A walk through mutations in a small binder for a Ricin B lectin domain-containing protein

The target was a Ricin B lectin domain-containing protein from Streptomyces. The surface covered by the binder was built from strands and the loops beside them. It mixed aromatic and small nonpolar side chains with several acidic ones, so it offered both greasy contacts and negative charge. The binder was a 67-residue miniprotein. All structures and outcomes here were computed: each result is a forecast of how binding would change, and none was measured in a laboratory.

Target sequence: MDSADVGAAACTVKNWGYSFSYKCDDPPAYADWDGNGTTDEIFAIAPNRKIYHSWDAANGWKEMPNGGRADYTIQACWADGRRTITVSVGNGQSQGVRWSSHFNQRWIGWYKSAKCDI
Starting binder sequence: DEIVDIIVIDRRTGRSMRTQVRAMRYDPDDDSYLALYLERNGRDYYYRREDGYYVRETDDYRLRIRQ

Computed backbone of the complex, before any changes:
Amino acid sequence: MDSADVGAAACTVKNWGYSFSYKCDDPPAYADWDGNGTTDEIFAIAPNRKIYHSWDAANGWKEMPNGGRADYTIQACWADGRRTITVSVGNGQSQGVRWSSHFNQRWIGWYKSAKCDI
Amino acid sequence: DEIVDIIVIDRRTGRSMRTQVRAMRYDPDDDSYLALYLERNGRDYYYRREDGYYVRETDDYRLRIRQ
């Protein structure tokens, strides 16, 4: 009998030399914040539901400030003039409660918000 | 499903970024449009063909997908 790890195992992304394991039905959110063709920041949720981000100078994947647990990485965007990441909590990507974090000198979320509907 | 690159222009500031969405792409009956179904939103989004791009506008954004 094959374990649940076969075919349903976590997917992997590698950026800037560092790998991250994520649930395959919940791929990372990517942001090229200035539109220059190069991804600047990536957001993803680990199987333990902690929310991480990574960028070129991060030297790895870092848990987002202010903690938080979520189930789906929804979208990164500019919202209200600020870099923004929206995630959702609950079953199903479209049915969960959405929470956002905004960058203003630091990531200041999490707030219930459906920002980045694009 | 496929990964679709989207150029996102913030209409208030004119600032542009690029991001990706996972979507089911399909052609509706009118070939002037591209349709994307996004499971994460449970919704279809329609983009109009314009000069090598598919374009959609909202109150906040102008969105472009390269043909």

In the starting model, the binder's second strand crossed the middle of this surface. Its Met17 lay against the target's Ala31, Trp33, Cys77 and Trp78, while its Arg18 paired with the target's Asp32 through both backbone and charge. The binder's Arg40 reached a neighboring edge near the target's Ile74 and Gln93, and its Tyr61 and Leu63 met the target's Ile118. This design was the first parent.

The first variant had lysine in place of Arg15 and phenylalanine in place of Arg43, and its predicted binding was weaker. Lys15 still lay against the target's Trp78, as Arg15 had. Arg43 had formed a salt bridge with the target's Asp117, but Phe43 made no steady contact, and the binder's Tyr45 lost its hydrogen bond to that same aspartate. An uncharged ring cannot replace a salt bridge, which may have contributed, though the two mutations were not separated. The parent was kept.

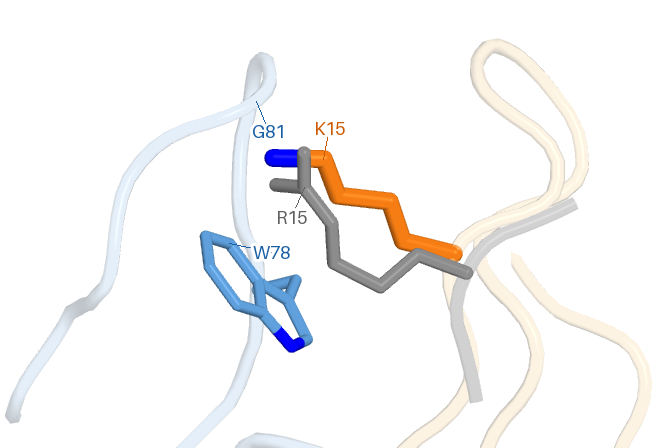
This close-up shows lysine in place of Arg15, with the old side chain gray, the new one orange, and the target's Trp78 and Gly81 blue. Here and below, any dashes link polar atoms that lie close in one sampled model; a bond that most other predictions lack is treated as absent in the text.

Next came alanine in place of Arg12 together with serine in place of Met17. This variant fell far behind in the prediction, and the model could no longer place the binder reliably, so its new contacts could not be read. In the parent, Arg12 only grazed the target's Asp80, whereas Met17 filled space among Ala31, Trp33, Cys77 and Trp78. Serine is smaller and more polar, so it probably suited that nonpolar spot poorly. The parent remained unchanged.

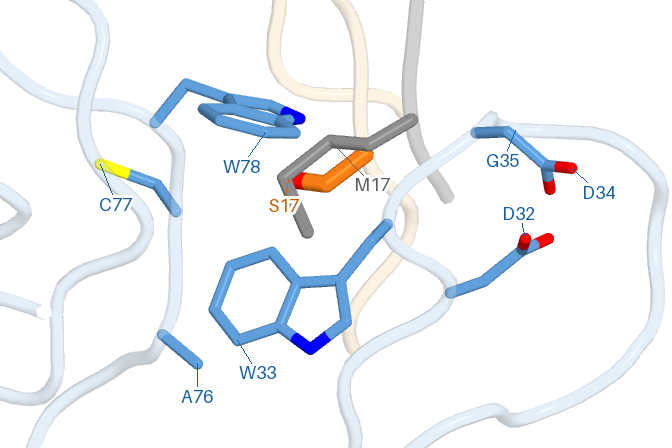
The close-up shows serine in place of Met17 near the target's Trp33, Cys77 and Trp78.

A triple variant carried leucine in place of Arg15, tyrosine in place of Arg18 and leucine in place of Asn41. Its predicted binding was much weaker, again without a dependable placement. The parent's Arg15 lay against the target's Trp78, Arg18 made a salt bridge with Asp32, and Asn41 hydrogen-bonded to the target's Arg98. None of the new side chains carries a positive charge to pair with Asp32, a plausible part of the loss, but three mutations together left the cause open. The parent stayed.

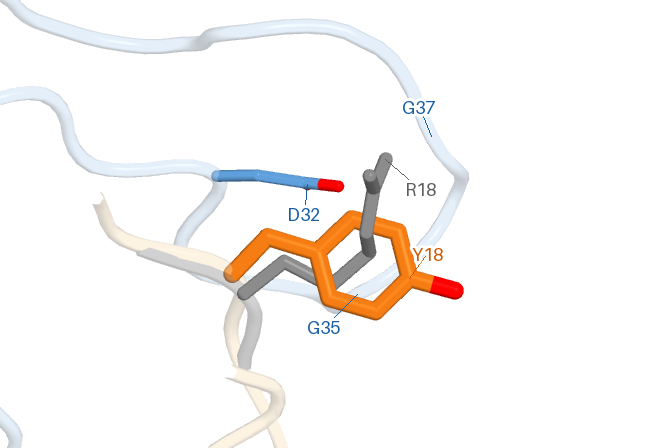
The close-up shows tyrosine in place of Arg18 beside the target's Asp32, Gly35 and Gly37.

The next variant placed arginine at two positions, in place of Val21 and in place of Tyr61. It came out far behind, with no trustworthy pose. Val21 had made only slight contact with the target's Gln75. Tyr61, on the binder's last strand, had hydrogen-bonded to the backbone of the target's Trp78 and rested against Ile118. A charged side chain was probably a poor partner for nonpolar Ile118, though the mutation at position 21 could also have mattered. The parent was not replaced.

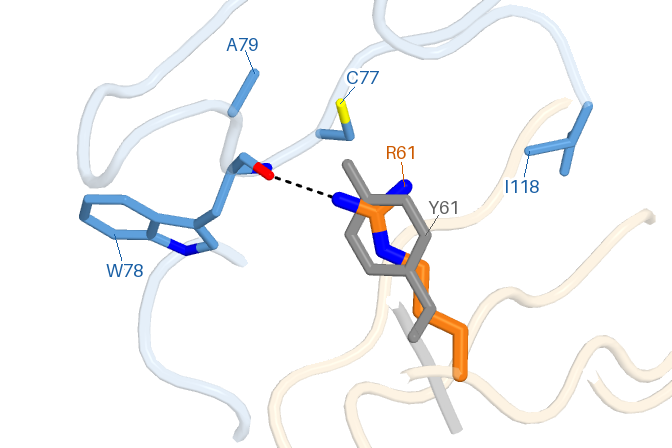
The close-up shows arginine in place of Tyr61 near the target's Cys77, Trp78 and Ile118.

Phenylalanine in place of Tyr61 and isoleucine in place of Leu63 also gave much weaker predicted binding. Phe61 touched the target's Cys77 and Ile118 but, having no hydroxyl, lost the hydrogen bond to the backbone of Trp78. Ile63 made less contact with Ile118 than Leu63 had. The binder's Arg43 and Tyr45 also let go of the target's Asp117, while Asn41 exchanged Arg98 for Asp117. The lost hydroxyl may have been one cause among several. The parent held.

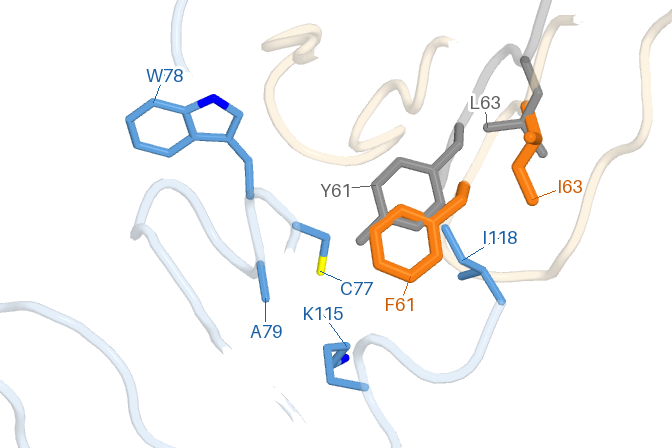
The close-up shows phenylalanine in place of Tyr61 and isoleucine in place of Leu63 near the target's Trp78 and Ile118.

With alanine in place of Arg15 and phenylalanine in place of Val21, the variant came out level with the parent. Ala15 was too short to keep steady contact with the target's Trp78, and Phe21 only brushed Gln75 and Ile118. The salt bridge from the binder's Arg43 to Asp117 disappeared, while the backbone of Gln20 gained a hydrogen bond to the target's Gln75. These gains and losses may have offset one another. The parent was retained.

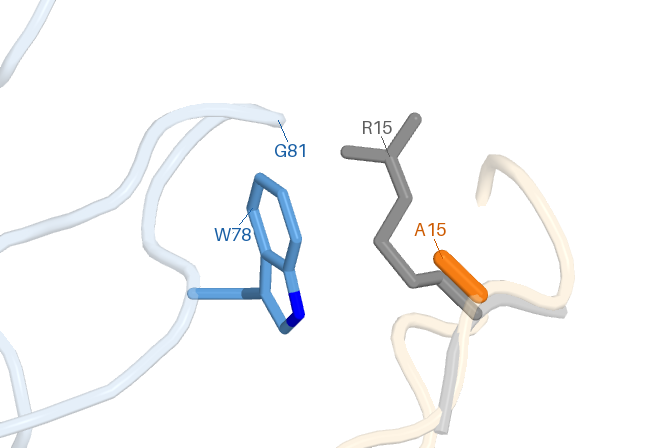
The close-up shows alanine in place of Arg15 near the target's Trp78 and Gly81.

Tyrosine then stood in place of both Arg15 and Asn41, and predicted binding was weaker. Tyr15 kept contact with the target's Trp78. Tyr41 gave up the hydrogen bond to Arg98, but lay against Ile74 and Arg98 and hydrogen-bonded to the backbone of Cys116. Next to it, the binder's Arg40 lost backbone hydrogen bonds with Ser94 and Arg98. The bulk of Tyr41 may have disturbed that loop. The parent was unchanged.

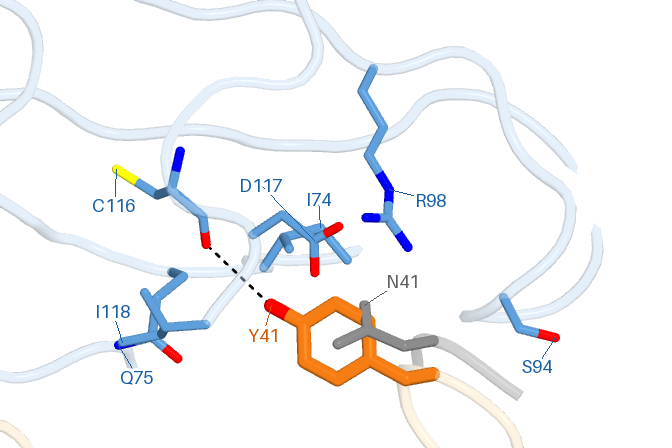
The close-up shows tyrosine in place of Asn41 among the target's Ile74, Arg98 and Cys116.

Tyrosine in place of Arg22, paired with threonine in place of Met24, came out ahead, and this variant became the new parent. Arg22 had only skimmed the target's Cys24 and Pro27. Tyr22 settled against Pro27 and hydrogen-bonded to the backbone of Pro28, a plausible match of an aromatic ring with proline. Neither Met24 nor Thr24 made steady contact. Elsewhere, the binder's Arg40 gained a salt bridge with the target's Asp26.

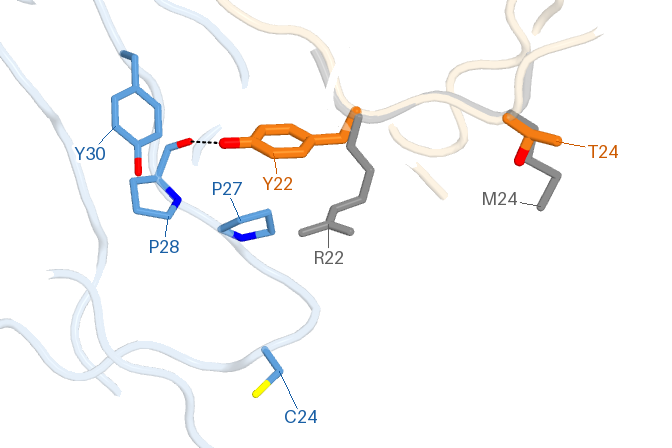
The close-up shows tyrosine in place of Arg22 and threonine in place of Met24 near the target's Pro27 and Pro28.

Against this parent, glycine in place of Arg18 with lysine in place of Arg56 gave much weaker predicted binding. Gly18 kept the backbone pairing with the target's Asp32 but had no side chain to lie against Asp32 and Gly35. Lys56 lost Arg56's hydrogen bond to the backbone of Ile118. The contacts of the binder's Tyr22 with Pro28 and of Arg40 with Asp26 were lost too. Missing side-chain contact at position 18 may have contributed, but the mutations were not isolated. The parent stayed.

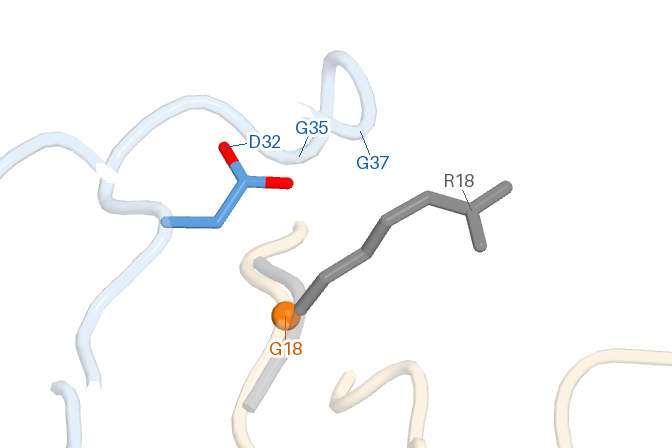
The close-up shows glycine in place of Arg18 near the target's Asp32 and Gly35.

Glutamate in place of Asp10 and histidine in place of Arg12 left predicted binding about the same. Asp10 had just touched the target's Trp78. The longer Glu10 lay against Trp78, Ala79 and Asp80 and hydrogen-bonded to the backbone of Asp80 and Gly81, though its negative charge sat near that of Asp80. His12 lost Arg12's light contact with Asp80 and Gly81. Gains at one position may have balanced costs at the other. The parent was kept.

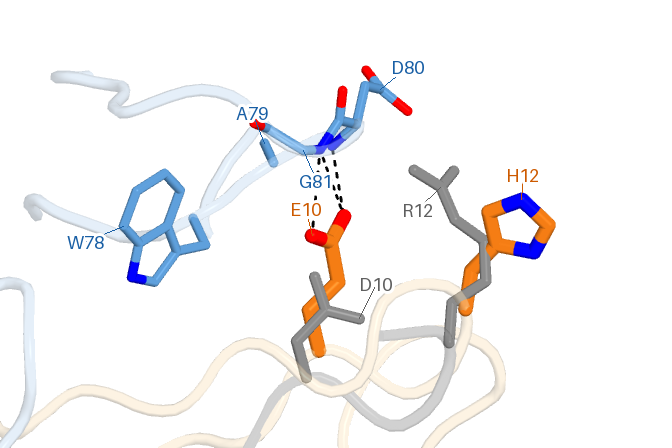
The close-up shows glutamate in place of Asp10 and histidine in place of Arg12 near the target's Trp78, Asp80 and Gly81.

Glutamate in place of Asp10 appeared again, this time with lysine in place of Arg15. The variant came out ahead and became the parent. Glu10 made the same contacts as before, including the uneasy approach to Asp80, and Lys15 lay against both Trp78 and Gly81. The added reach of glutamate may have helped, but the pair was not split.

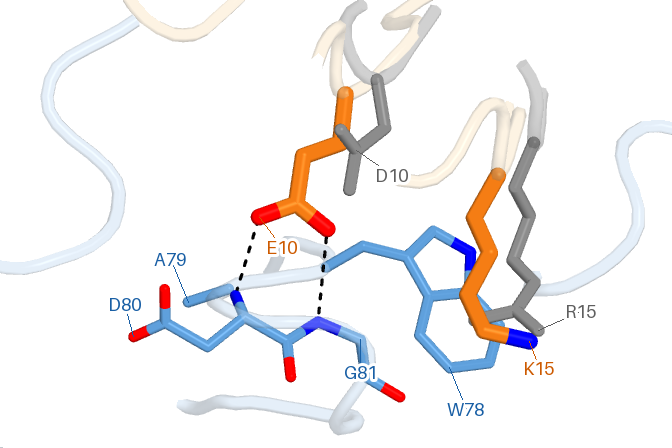
The close-up shows glutamate in place of Asp10 and lysine in place of Arg15 near the target's Trp78, Asp80 and Gly81.

Another triple variant had alanine in place of Lys15, tyrosine in place of Arg40 and phenylalanine in place of Asn41. Its predicted binding was much weaker. Tyr40 replaced the salt bridge to the target's Asp26 with a hydrogen bond and lost those to the backbone of Pro27, Thr73 and Ile74. Phe41 touched Ile74 and Asp117 but lost the hydrogen bond to Arg98. Ala15 still met Trp78. Losing the charge at position 40 was a likely contributor, not a proven one. The parent held.

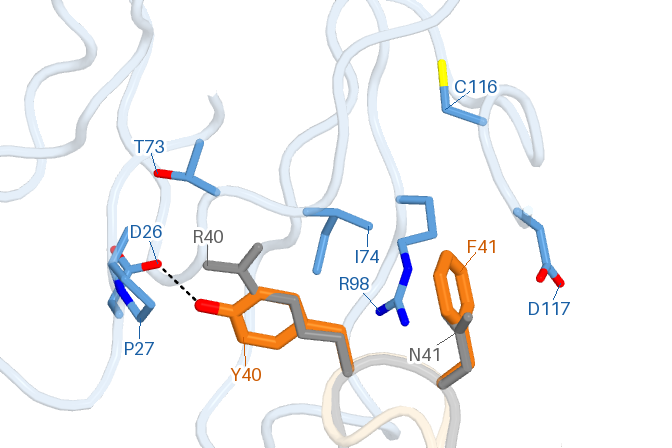
The close-up shows tyrosine in place of Arg40 and phenylalanine in place of Asn41 near the target's Asp26, Ile74 and Arg98.

Proline in place of Gln20 and valine in place of Leu38 put the next variant far behind. Pro20 still lay against the target's Tyr30, and position 38 made no steady contact before or after, so the listed contacts did not explain the drop. Proline often fits poorly within a strand, which may be relevant. The parent stayed.

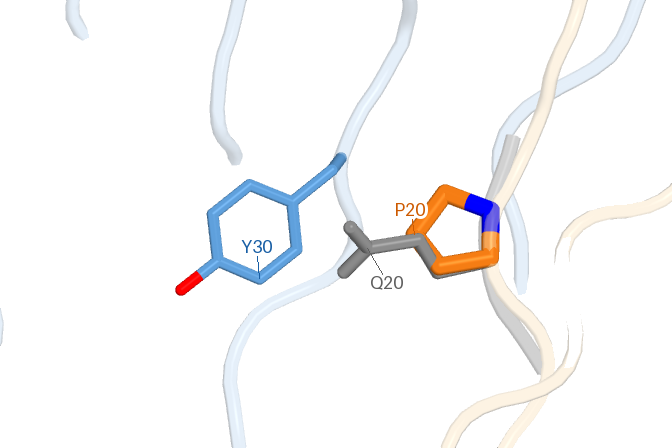
The close-up shows proline in place of Gln20 beside the target's Tyr30.

Serine in place of Thr19, serine in place of Glu39 and isoleucine in place of Leu63 gave stronger predicted binding, and the variant became the parent. Ser19 kept the hydrogen bonds to the target's Gln75 and the backbone of Tyr30. Ser39 gained one to Gln93, and Ile63 still rested on Ile118. The binder's Arg43 and Tyr45 lost their contacts with Asp117, evidently without a decisive penalty. The new bond at Gln93 may have helped, but no single mutation could be credited.

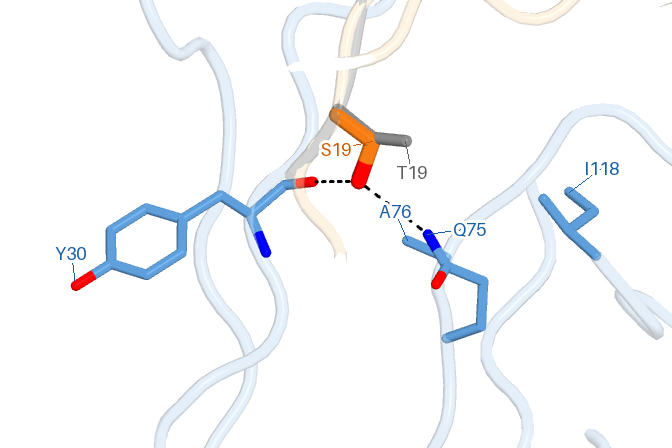
The close-up shows serine in place of Thr19 near the target's Tyr30 and Gln75.

Tryptophan in place of Glu10, with tyrosine in place of Gly42, gave much weaker predicted binding and no reliable placement. Glu10 had hydrogen-bonded to the backbone of the target's Asp80 and Gly81, while Gly42 lightly touched Ser94. Both replacements were far bulkier, so crowding was possible at either site. The parent was unchanged.

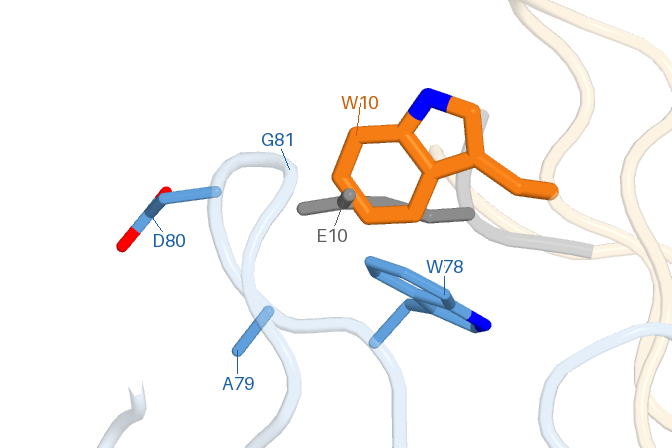
The close-up shows tryptophan in place of Glu10 near the target's Trp78, Asp80 and Gly81.

The last variant had tyrosine in place of Arg18, glutamine in place of Arg40 and lysine in place of Arg56, and it too fell far behind. Tyr18 and Lys56 kept the contacts listed for the arginines they replaced. Gln40 kept a hydrogen bond to the backbone of Thr73 and touched Pro27, but lost the salt bridge to Asp26 and the contacts with Ile74 and Gln93. Neutral glutamine cannot make that salt bridge, a probable part of the decline. The parent stood.

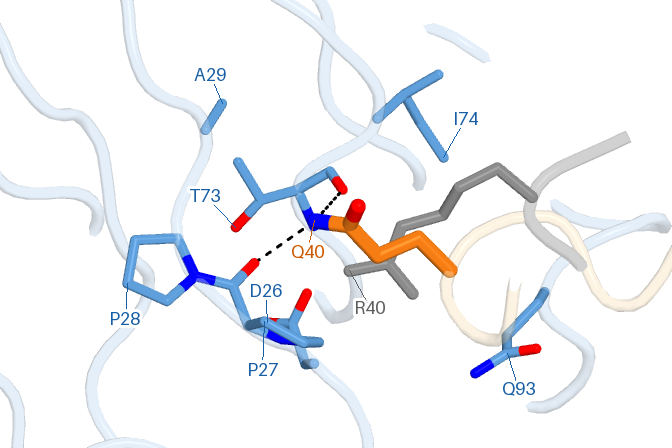
The close-up shows glutamine in place of Arg40 near the target's Asp26, Thr73, Ile74 and Gln93.

The best design was therefore the parent formed by the serine, serine and isoleucine variant. It carried seven mutations in all: glutamate at 10, lysine at 15, serine at 19, tyrosine at 22, threonine at 24, serine at 39 and isoleucine at 63. Its predicted binding was far stronger than that of the starting design.

Final binder sequence: DEIVDIIVIERRTGKSMRSQVYATRYDPDDDSYLALYLSRNGRDYYYRREDGYYVRETDDYRIRIRQ

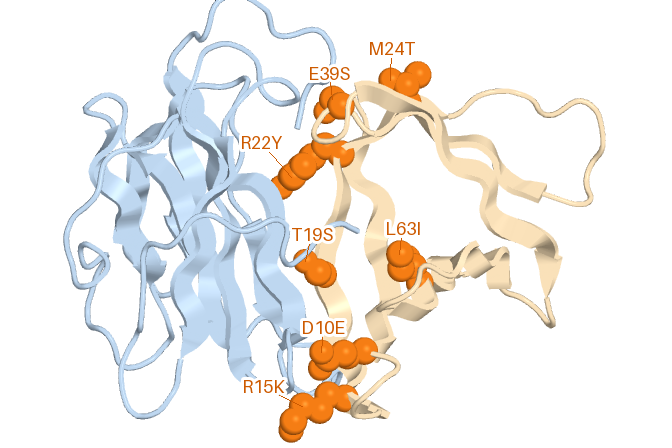
The whole final complex is shown with the target pale blue, the binder pale orange, and the side chains that differ from the start as orange spheres.

Taken together, the predictions favored a binder that matched this target's mixture of nonpolar and acidic surface. At the center, position 17 appeared to want a long nonpolar side chain, such as methionine, among the target's Ala31, Trp33, Cys77 and Trp78. Position 22 suited tyrosine beside Pro27 and Pro28. At position 61, tyrosine could both touch Ile118 and hydrogen-bond to the backbone of Trp78, and both replacements tried there came out far behind. Position 63 accepted leucine or isoleucine, depending on the accompanying mutations.

Arginine was favored at position 40, where it met Asp26, Ile74 and Gln93, and at position 18, beside Asp32 and Gly35. Asparagine was favored at 41, near Arg98. Larger or nonpolar replacements there always came out behind, but always alongside other mutations. Positions 10 and 15 worked well as glutamate and lysine together, while small polar serines served at 19 and 39. The salt bridge from position 43 to Asp117 seemed dispensable, since the final design lacked it.

The predictions counseled against a small polar residue at 17, arginine at 61, loss of positive charge at 40, and tryptophan at 10 or proline at 20. Because every variant combined mutations, these remain leads to test one at a time, not settled rules.